Ranking Minibinder Variants Against a Bacterial Redox Enzyme Family Protein

The target is an iron-containing redox enzyme family protein from bacteria.

Target sequence: MDAASWRKNIGEMVRQYARSPQLQHYFSVRMTRERAQLMLKQLALYVRHRRDCWANVSSNCPEMAVKHKILEHEMGEVIKDKYSEHGHLDLIVRQGRAVGLSPEDILNAEPIPTTRATLYAWAWLTRSKSWIEGIAALTVTEWGNDDRLLGDLGGGHSTRMARRWMDDMGLKMKDMPNFEAHSEADEEHSDMFLPFLSRFATGEKEKLAFQAVQESLDLFAIYREGVAVAMEKLPA

Starting minibinder sequence: MDPNFIYVVSKLKTSKGRDLSLFSKYPKALNLSDAEIVARVIKEMKKYGFFDNEDDGPVLLIVIYVFDANGEFLNKINHPYKP

The two are predicted to dock like this:
């Protein structure tokens, strides 16, 4: 399947996920300072763990061109890119200050049960399945922030949630450097790995890659719903 | 999505390559022109501090994508920005 067909099919899957009852619930929760703290703690756990997931895929992949592209991606996430001076976890730390979190609060965060379960499942998908299934499972997460793909819903996750924080908590865009950066970076990242799906996810691997995309989107729905439920247990 | 609204995704682009995003919705009954949409977007961007970071460099362009409640793309507005 060519890259344009992969983009169309994965794009349709991501749009279905974005319209799911779980995501509708997640974006319906009124944000408060305490709920934002919970959201950022779970996000920090996810962001830190994603580094391990990309490392698993790189370790499993024999193709040097793919390893090189993964390294380029991870350079921006961990060290520096045009969106962050000190990596994307630092953006979460800076955003946490706007809602009363110290760097230590974020570092010592504990996963809620649904976060823990989905992190384990993503670790399994990237460590124990083929590297092409791992690519498929990880690349789809970049698409959830694609404002053009999801424009009919109000944009990607970071654009939509930034508006919620501004309206519900009176914050400014400069208070939300993580949402700001992910609205920009993840749009550019949506197409980054499509050439490798087109080249290597052939024959039976094509079906396995689509299955991995769907499994990863299901994990995102579980993760987001779990955070929504946990946030609702905190005072409005 | 509420059929009584239009849904707007706006991108503020700076000289240093920043691309800042704002989601808005506006009542359909207002029948806003392109110029009126631009004015409202800029007002909200100022309200939410999109122009406050001097490290981003001057704002060059605001790109606006307009959608209806059914997800139909209605319009793209390119607004060169002059302070």
């Amino acid at each position: 399947m060519d890259a344009a067909s992969w983009r169309k099919n994965i794009g349709e899957m991501v749009r279905q996920y974005a319209r799911s009852p779980q995501l509708q619930h997640y974006f319906s929760v009124r944000m408060t300072r305490e709920r934002a703290q919970l959201m950022l703690k779970q996000l920090a756990l996810y962001v830190r763990h994603r580094r391990d997931c990309w490392a698993n895929v790189s370790s499993n992949c024999p193709e040097m061109a793919v390893k090189h592209k993964i390294l380029e991606h991870e350079m921006g996430e961990v060290i520096k890119d045009k969106y962050s001076e000190h990596g994307h976890l630092d953006l979460i730390v800076r955003q946490g200050r706007a809602v009363g979190l110290s760097p230590e609060d974020i570092l010592n965060a504990e996963p809620i049960p649904t976060t823990r379960a989905t992190l384990y499942a993503w670790a399994w998908l990237t460590r124990s399945k083929s590297w092409i299934e791992g690519i498929a499972a990880l690349t789809v997460t970049e698409w959830g922030n694609d404002d053009r793909l999801l424009g009919d819903l109000g944009g990607g996750h970071s654009t939509r949630m930034a508006r919620r924080w501004m309206d519900d908590m009176g914050l400014k865009m400069k208070d939300m450097p993580n949402f700001e950066a992910h609205s920009e970076a993840d749009e550019e990242h949506s197409d980054m790995f499509l050439p490798f799906l087109s080249r290597f996810a052939t024959g039976e691997k094509e079906k396995l890659a689509f299955q991995a995309v769907q499994e990863s989107l299901d994990l995102f729905a579980i993760y987001r719903e779990g955070v929504a439920v946990a946030m609702e247990k905190l005072p409005a | 999505m509420d059929p009584n609204f239009i849904y707007v995704v706006s991108k503020l682009k700076t000289s240093k390559g920043r691309d800042l995003s704002l989601f808005s919705k506006y009542p359909k009954a207002l029948n806003l022109s392109d110029a009126e949409i631009v004015a409202r977007v800029i007002k909200e961007m100022k309200k939410y501090g999109f122009f406050d970071n001097e490290d981003d460099g001057p704002v060059l362009l605001i790109v606006i994508y307009v959608f209806d409640a059914n997800g139909e793309f209605l319009n793209k507005i390119n607004h060169p920005y002059k302070p």

Every structure and change in binding described here is predicted by computation rather than measured.

1. What happens when the binder's tyrosine 48 is mutated to phenylalanine? This helix residue rests against the target's Arg163 and Met166, hydrogen bonds to Asp167 and shares a backbone hydrogen bond with Met173. The variant ranks higher and becomes the parent, the design on which further mutations are made. Only the bond to Asp167 disappears, which suggests that the hydroxyl is dispensable, though the contacts don't show why removing it helps.

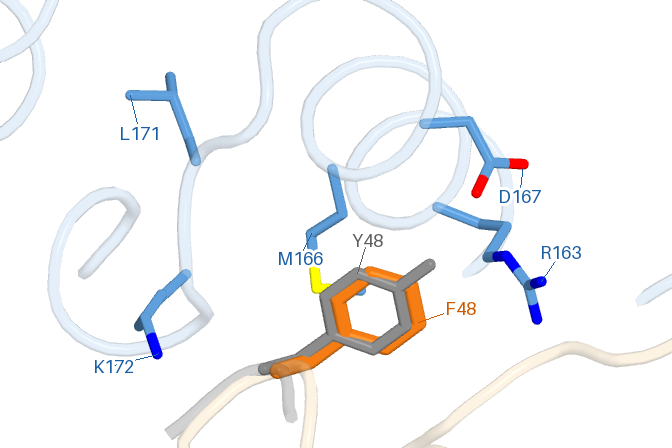
Tyrosine 48 to phenylalanine, with the old side chain in gray, the new one in orange and target residues, including Arg163, Met166 and Asp167, in blue. Throughout, dashed lines are the polar contacts of just the one model drawn; the description keeps to bonds found in a majority of the models.

2. How does the binder respond to mutating serine 24 to aspartate? Ser24, on the second strand, hydrogen bonds to the target's Arg163. Predicted affinity falls sharply, and the parent is kept. A negative charge beside an arginine sounds attractive, but the variant has no reliably predicted binding position, so the cause is uncertain. One possibility is repulsion from the binder's own Glu44, which already pairs with that arginine.

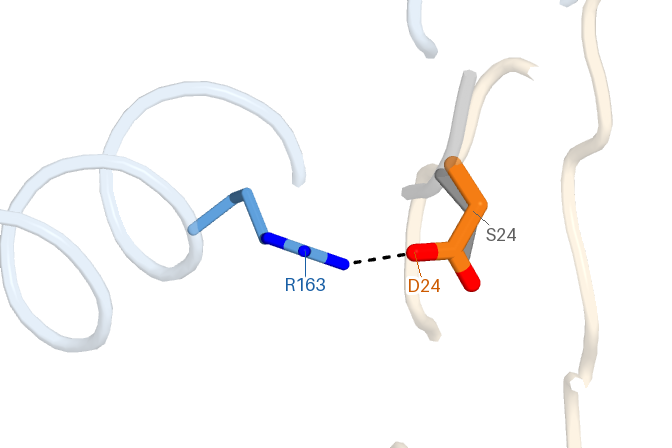
Serine 24 to aspartate, beside the target's Arg163.

3. What about methionine 1 to serine, at the binder's N-terminus? In the parent, Met1 leans on the target's Leu153. This variant ranks far higher and takes over as parent. Ser1 hydrogen bonds to the backbone of the target's Asp152, and the binder's Tyr7, Phe67 and Asn70 gain contacts with the target's Asp152, Arg148 and Arg15, respectively. Meanwhile, binder Val9 loses target Gly154, and binder Ser24 loses target Arg163. A small polar residue may let this end of the binder settle more snugly.

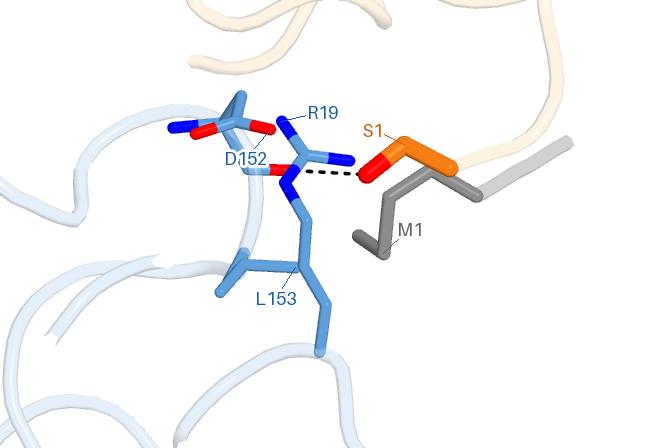
Methionine 1 to serine, with the target's Arg19, Asp152 and Leu153.

4. What comes of mutating serine 21 to asparagine? From the binder's second strand, Ser21 hydrogen bonds to the target's Asp147 and touches Thr159. The mutation is expected to reduce affinity greatly and is dropped. Asn21 still bonds to Asp147 and now reaches the target's Ser183, but the binder's Lys11 loses both its salt bridge to Asp147 and its bond to the Ser183 backbone. The longer side chain seems to take partners from a neighbor that made better use of them.

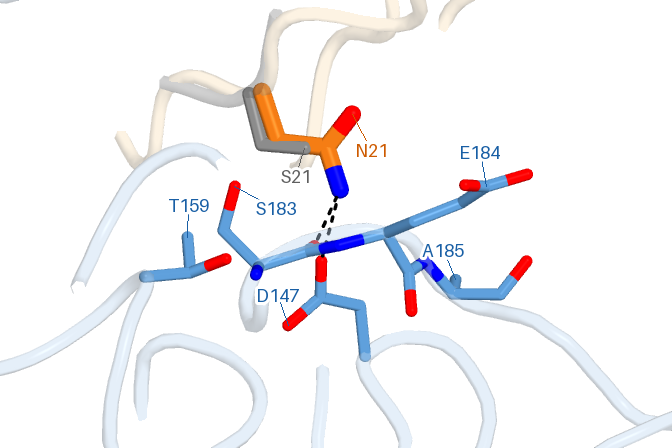
Serine 21 to asparagine, among target residues including Asp147, Thr159 and Ser183.

5. Where does phenylalanine 67 to threonine rank? The ring projects from the binder's third strand onto the target's Arg148, Gly151 and Asp152. The variant ranks lower, so Phe67 stays. Thr67 trades that packing for a hydrogen bond to the Asp152 backbone, and the binder's Val9 loses touch with Gly151. A broad ring probably covers the surface around a glycine in a way that a short polar side chain cannot.

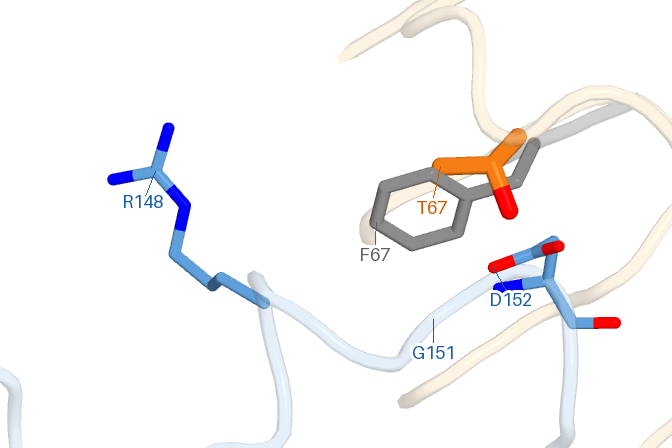
Phenylalanine 67 to threonine, facing the target's Arg148, Gly151 and Asp152.

6. What is the effect of asparagine 70 to lysine? This binder loop residue uses its backbone to hydrogen bond with the target's Arg15 and Arg19. Predicted affinity is about the same, and the parent stands. Lys70 keeps the bond to Arg15 but not to Arg19. Elsewhere, binder Gly17 gains a backbone bond to target Lys82, while binder Asp19 comes near the similarly charged target Glu184. These shifts may roughly cancel.

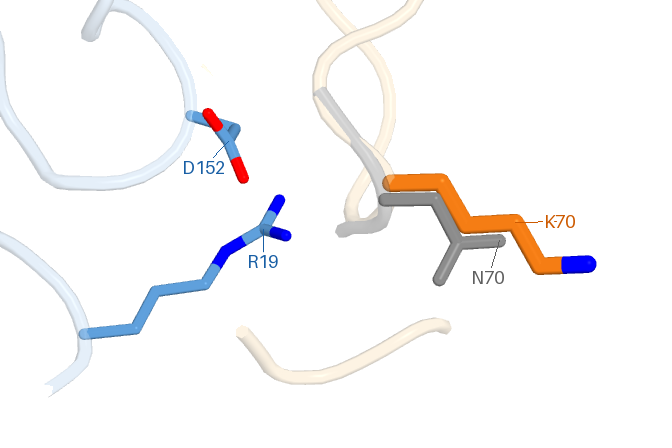
Asparagine 70 to lysine, near the target's Arg19 and Asp152.

7. How does phenylalanine 48 to lysine fare? The binder's Phe48 lies against the target's Arg163 and Met166, with its backbone bonded to that of Met173. The variant ranks far lower and is set aside. Its placement on the target is too uncertain to read contacts from. Plausibly, the mutation both removes a useful hydrophobic surface and puts a positive charge next to Arg163.

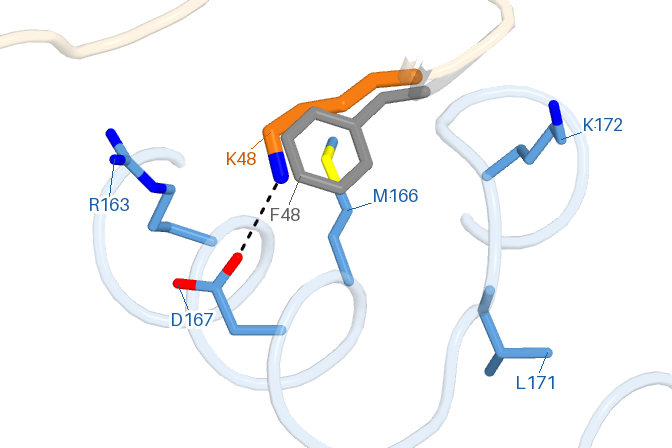
Phenylalanine 48 to lysine, with target residues including Arg163, Met166 and Lys172.

8. What does mutating phenylalanine 23 to asparagine do? On the binder's second strand, Phe23 touches the target's Gly154 and Arg163, and its backbone bonds to that arginine. Predicted affinity rises, making this the new parent. Asn23 keeps those contacts, adds a hydrogen bond to the Gly154 backbone and reaches the target's Thr159, although binder Val9 loses target Gly151. Glycine leaves its backbone accessible, which likely suits a compact polar partner here.

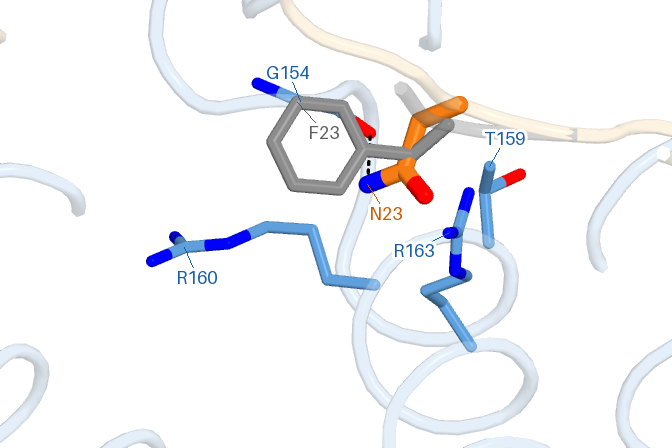
Phenylalanine 23 to asparagine, alongside the target's Gly154, Thr159, Arg160 and Arg163.

9. With Asn23 in the binder, what follows from mutating phenylalanine 48 to tyrosine, the starting residue? Phe48 still contacts the target's Arg163, Met166 and Met173. The variant ranks about level with the parent, which is retained. Tyr48 preserves those contacts and restores the hydrogen bond to the target's Asp167. That bond may only repay the cost of taking the hydroxyl out of water, and phenylalanine's earlier advantage does not show in this setting.

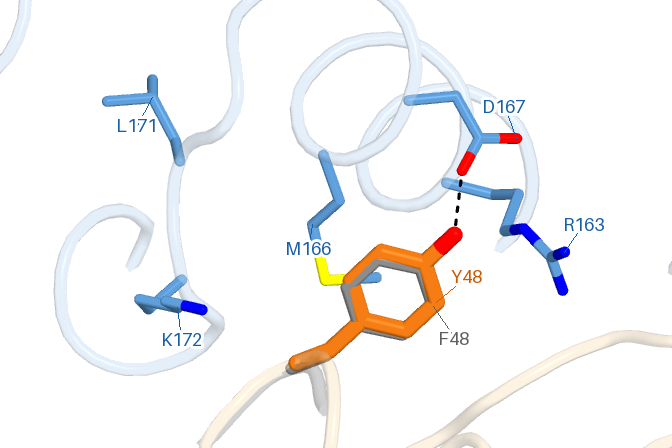
Phenylalanine 48 to tyrosine, beside the target's Arg163, Met166 and Asp167.

10. What if the mutation is phenylalanine 73 to glutamate? Phe73 sits in a binder loop and has no consistent contact with the target. The change is expected to enhance affinity, and it is carried forward. Glu73 forms a salt bridge with the target's Arg148, and the binder's Ser1 now nestles against the target's Asp152. The gain probably comes from giving an idle position a charge that complements a nearby arginine.

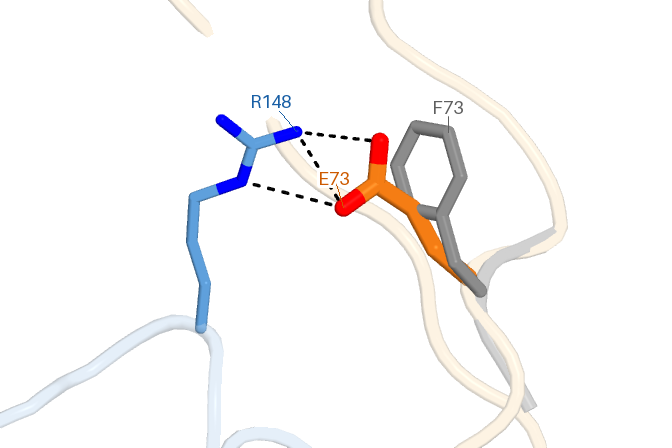
Phenylalanine 73 to glutamate, with the target's Arg148.

11. How does phenylalanine 48 to tyrosine compare now that the parent carries Glu73? As before, Phe48 rests on the target's Arg163 and Met166 and pairs with the backbone of Met173. Predicted affinity is essentially unchanged, so phenylalanine remains. Tyr48 bonds to the target's Asp167 and keeps Met166 and Met173, but no longer lies against Arg163. Taken together, the variants at this position suggest that the aromatic ring matters much more than the hydroxyl.

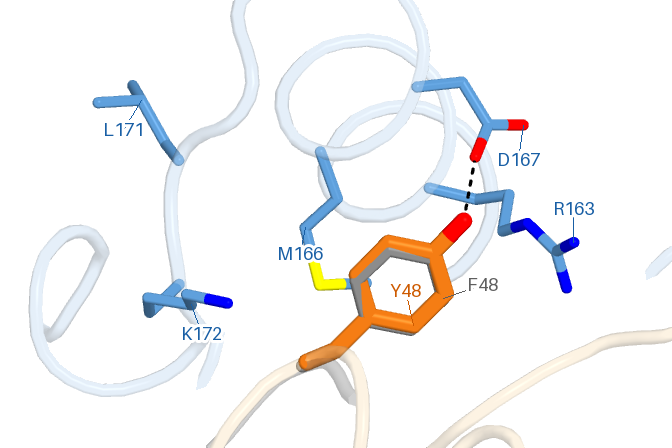
Phenylalanine 48 to tyrosine, among target residues including Arg163, Met166 and Asp167.

12. What results from phenylalanine 50 to valine? From a binder loop, Phe50 covers the target's Met166 and Met173. Predicted affinity falls, and the mutation is not kept. Val50 reaches only Met173, and the binder's Ser21 loses contact with the target's Thr159. Valine is hydrophobic too, but it appears too short to span both methionines, whose side chains generally fit well against aromatic rings.

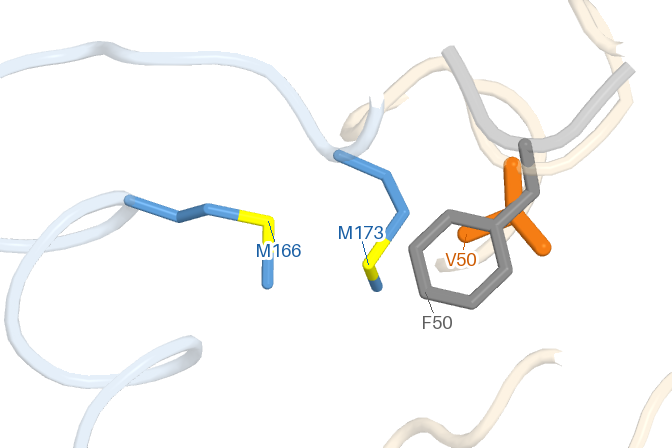
Phenylalanine 50 to valine, opposite the target's Met166 and Met173.

13. Where does asparagine 23 to threonine land? The binder's Asn23 touches the target's Gly154, Thr159 and Arg163, with hydrogen bonds to the glycine and the arginine. The two designs rank about equally, and the parent keeps asparagine. Thr23 reproduces the same contacts, including the bond to the Gly154 backbone. The position seems to favor a small hydrogen-bonding side chain, whether it carries an amide or a hydroxyl.

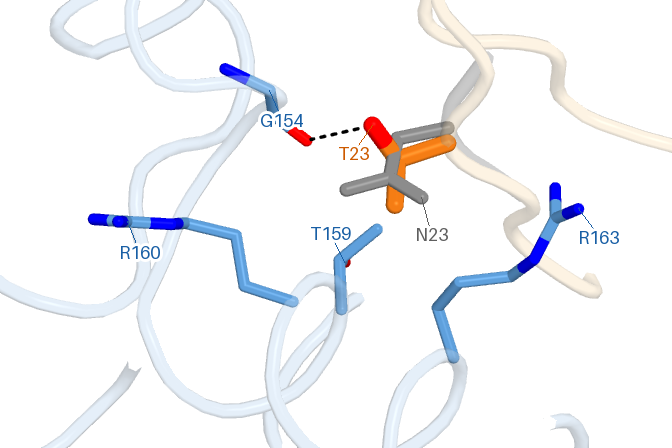
Asparagine 23 to threonine, with the target's Gly154, Thr159, Arg160 and Arg163.

14. What does phenylalanine 67 to threonine do in the current parent? Here the binder's Phe67 lies over the target's Arg148 and Gly151. The variant ranks far lower and is discarded. Thr67 again bonds to the backbone of target Asp152, but binder Glu73 loses its salt bridge to Arg148. The binder's Ser1 and Asn23 also lose their packing against the target's Asp152 and Thr159, respectively. The ring may hold Arg148 in place for Glu73, which could explain why its removal costs more this time.

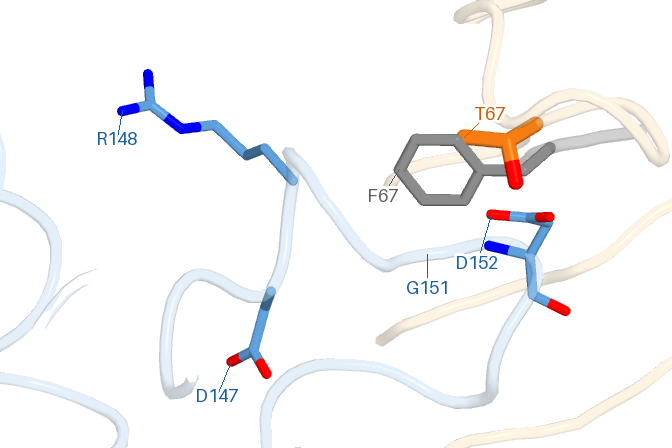
Phenylalanine 67 to threonine, near the target's Asp147, Arg148, Gly151 and Asp152.

15. How about lysine 47 to leucine, in the binder's helix? Lys47 meets the target through a hydrogen bond from its backbone to Lys172. Predicted affinity falls steeply, so the lysine stays. No dependable bound arrangement emerges for the variant, and the parent's contacts don't explain the loss, since leucine has the same backbone. The lysine side chain might support the binder's own structure or its charge balance.

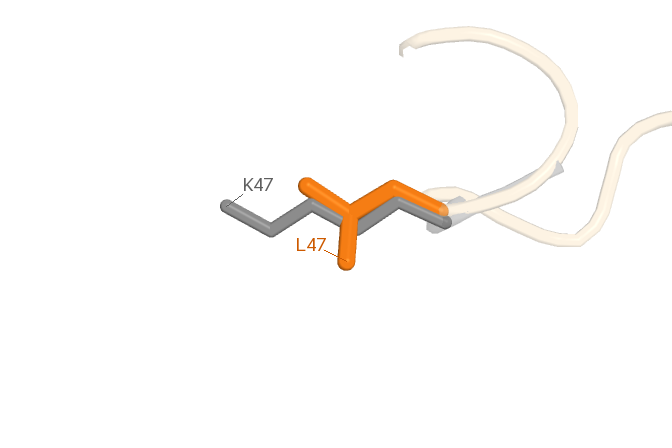
Lysine 47 to leucine, with the variant overlaid on the parent's pose and no target residue close enough to draw.

16. What happens on mutating serine 1 to tyrosine? The binder's Ser1 sits against the target's Asp152, hydrogen bonding to its backbone and side chain. This is expected to reduce affinity substantially, and the parent is unchanged. Tyr1 lies on the target's Arg19 and Leu153 instead, while binder Asp19 gains a backbone bond to target Glu184. Like the original methionine, tyrosine seems too bulky to make serine's close polar contacts.

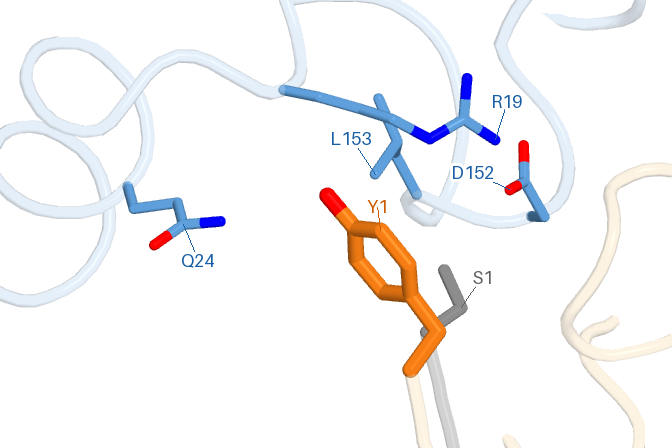
Serine 1 to tyrosine, with the target's Arg19, Gln24, Asp152 and Leu153.

17. What do aspartate 19 to valine and leucine 20 to lysine do together? Both lie on the binder's second strand, where Asp19 touches the target's Glu184 and Leu20 touches the target's Glu180. The variant ranks higher, and both mutations are kept. Val19 and Lys20 retain those partners, and the lysine also reaches the target's Met173. Removing a negative charge and adding a positive one plausibly suits this acidic patch, although Lys20 shows no salt bridge. Neither mutation is tested alone, so the credit cannot be divided.

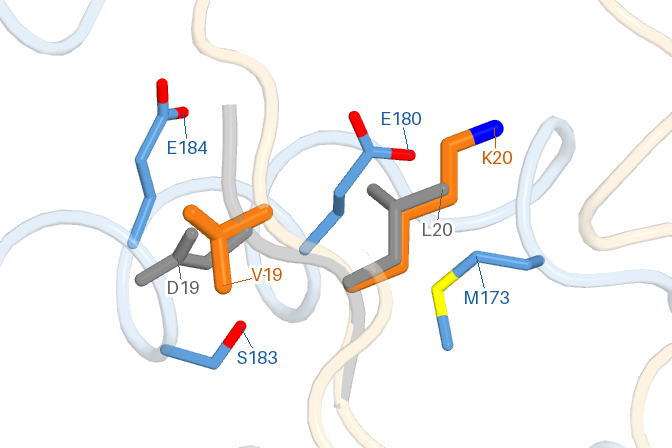
Aspartate 19 to valine and leucine 20 to lysine, with the target's Met173, Glu180, Ser183 and Glu184.

That variant is the best design overall, ranking far higher than the start, with a confidently predicted interface. It differs from the starting binder by carrying Ser1, Val19, Lys20, Asn23, Phe48 and Glu73.

Final sequence: SDPNFIYVVSKLKTSKGRVKSLNSKYPKALNLSDAEIVARVIKEMKKFGFFDNEDDGPVLLIVIYVFDANGEELNKINHPYKP

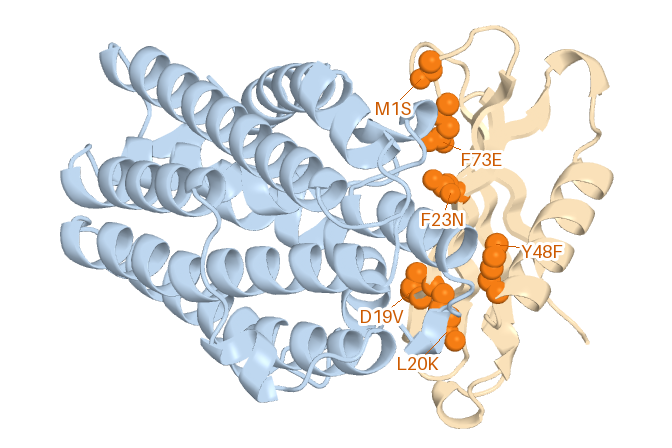
The final complex, with the target in pale blue, the binder in pale orange and the side chains that differ from the start as orange spheres.

Against this target, the predictions favor aromatic rings at binder positions 48, 50 and 67. Phe48 and Phe50 cover the target patch formed by Arg163, Met166 and Met173, with tyrosine about as good at 48 in the later parents. Phe67 covers the target's Arg148 and Gly151. Where the target offers backbone to bond with, small polar side chains do well: serine at binder position 1 for Asp152, and asparagine or threonine at 23 for Gly154.

The predictions also favor matching local charge. The binder's Glu73 and Glu44 pair with the target's Arg148 and Arg163, and the binder's Lys11 and Arg18 with the target's Asp147 and Glu180, though of these only position 73 is tested by mutation. The binder's Val19 and Lys20 are favored as a pair beside the target's Glu184 and Glu180.

The binder changes to avoid, judging by predicted affinity, are bulk at position 1, short replacements for the rings at 50 and 67, lysine at 48, aspartate at 24, leucine at 47 and asparagine at 21. As Asn21 and Thr67 suggest, a new hydrogen bond is a poor trade when it displaces existing packing or a neighbor's salt bridge.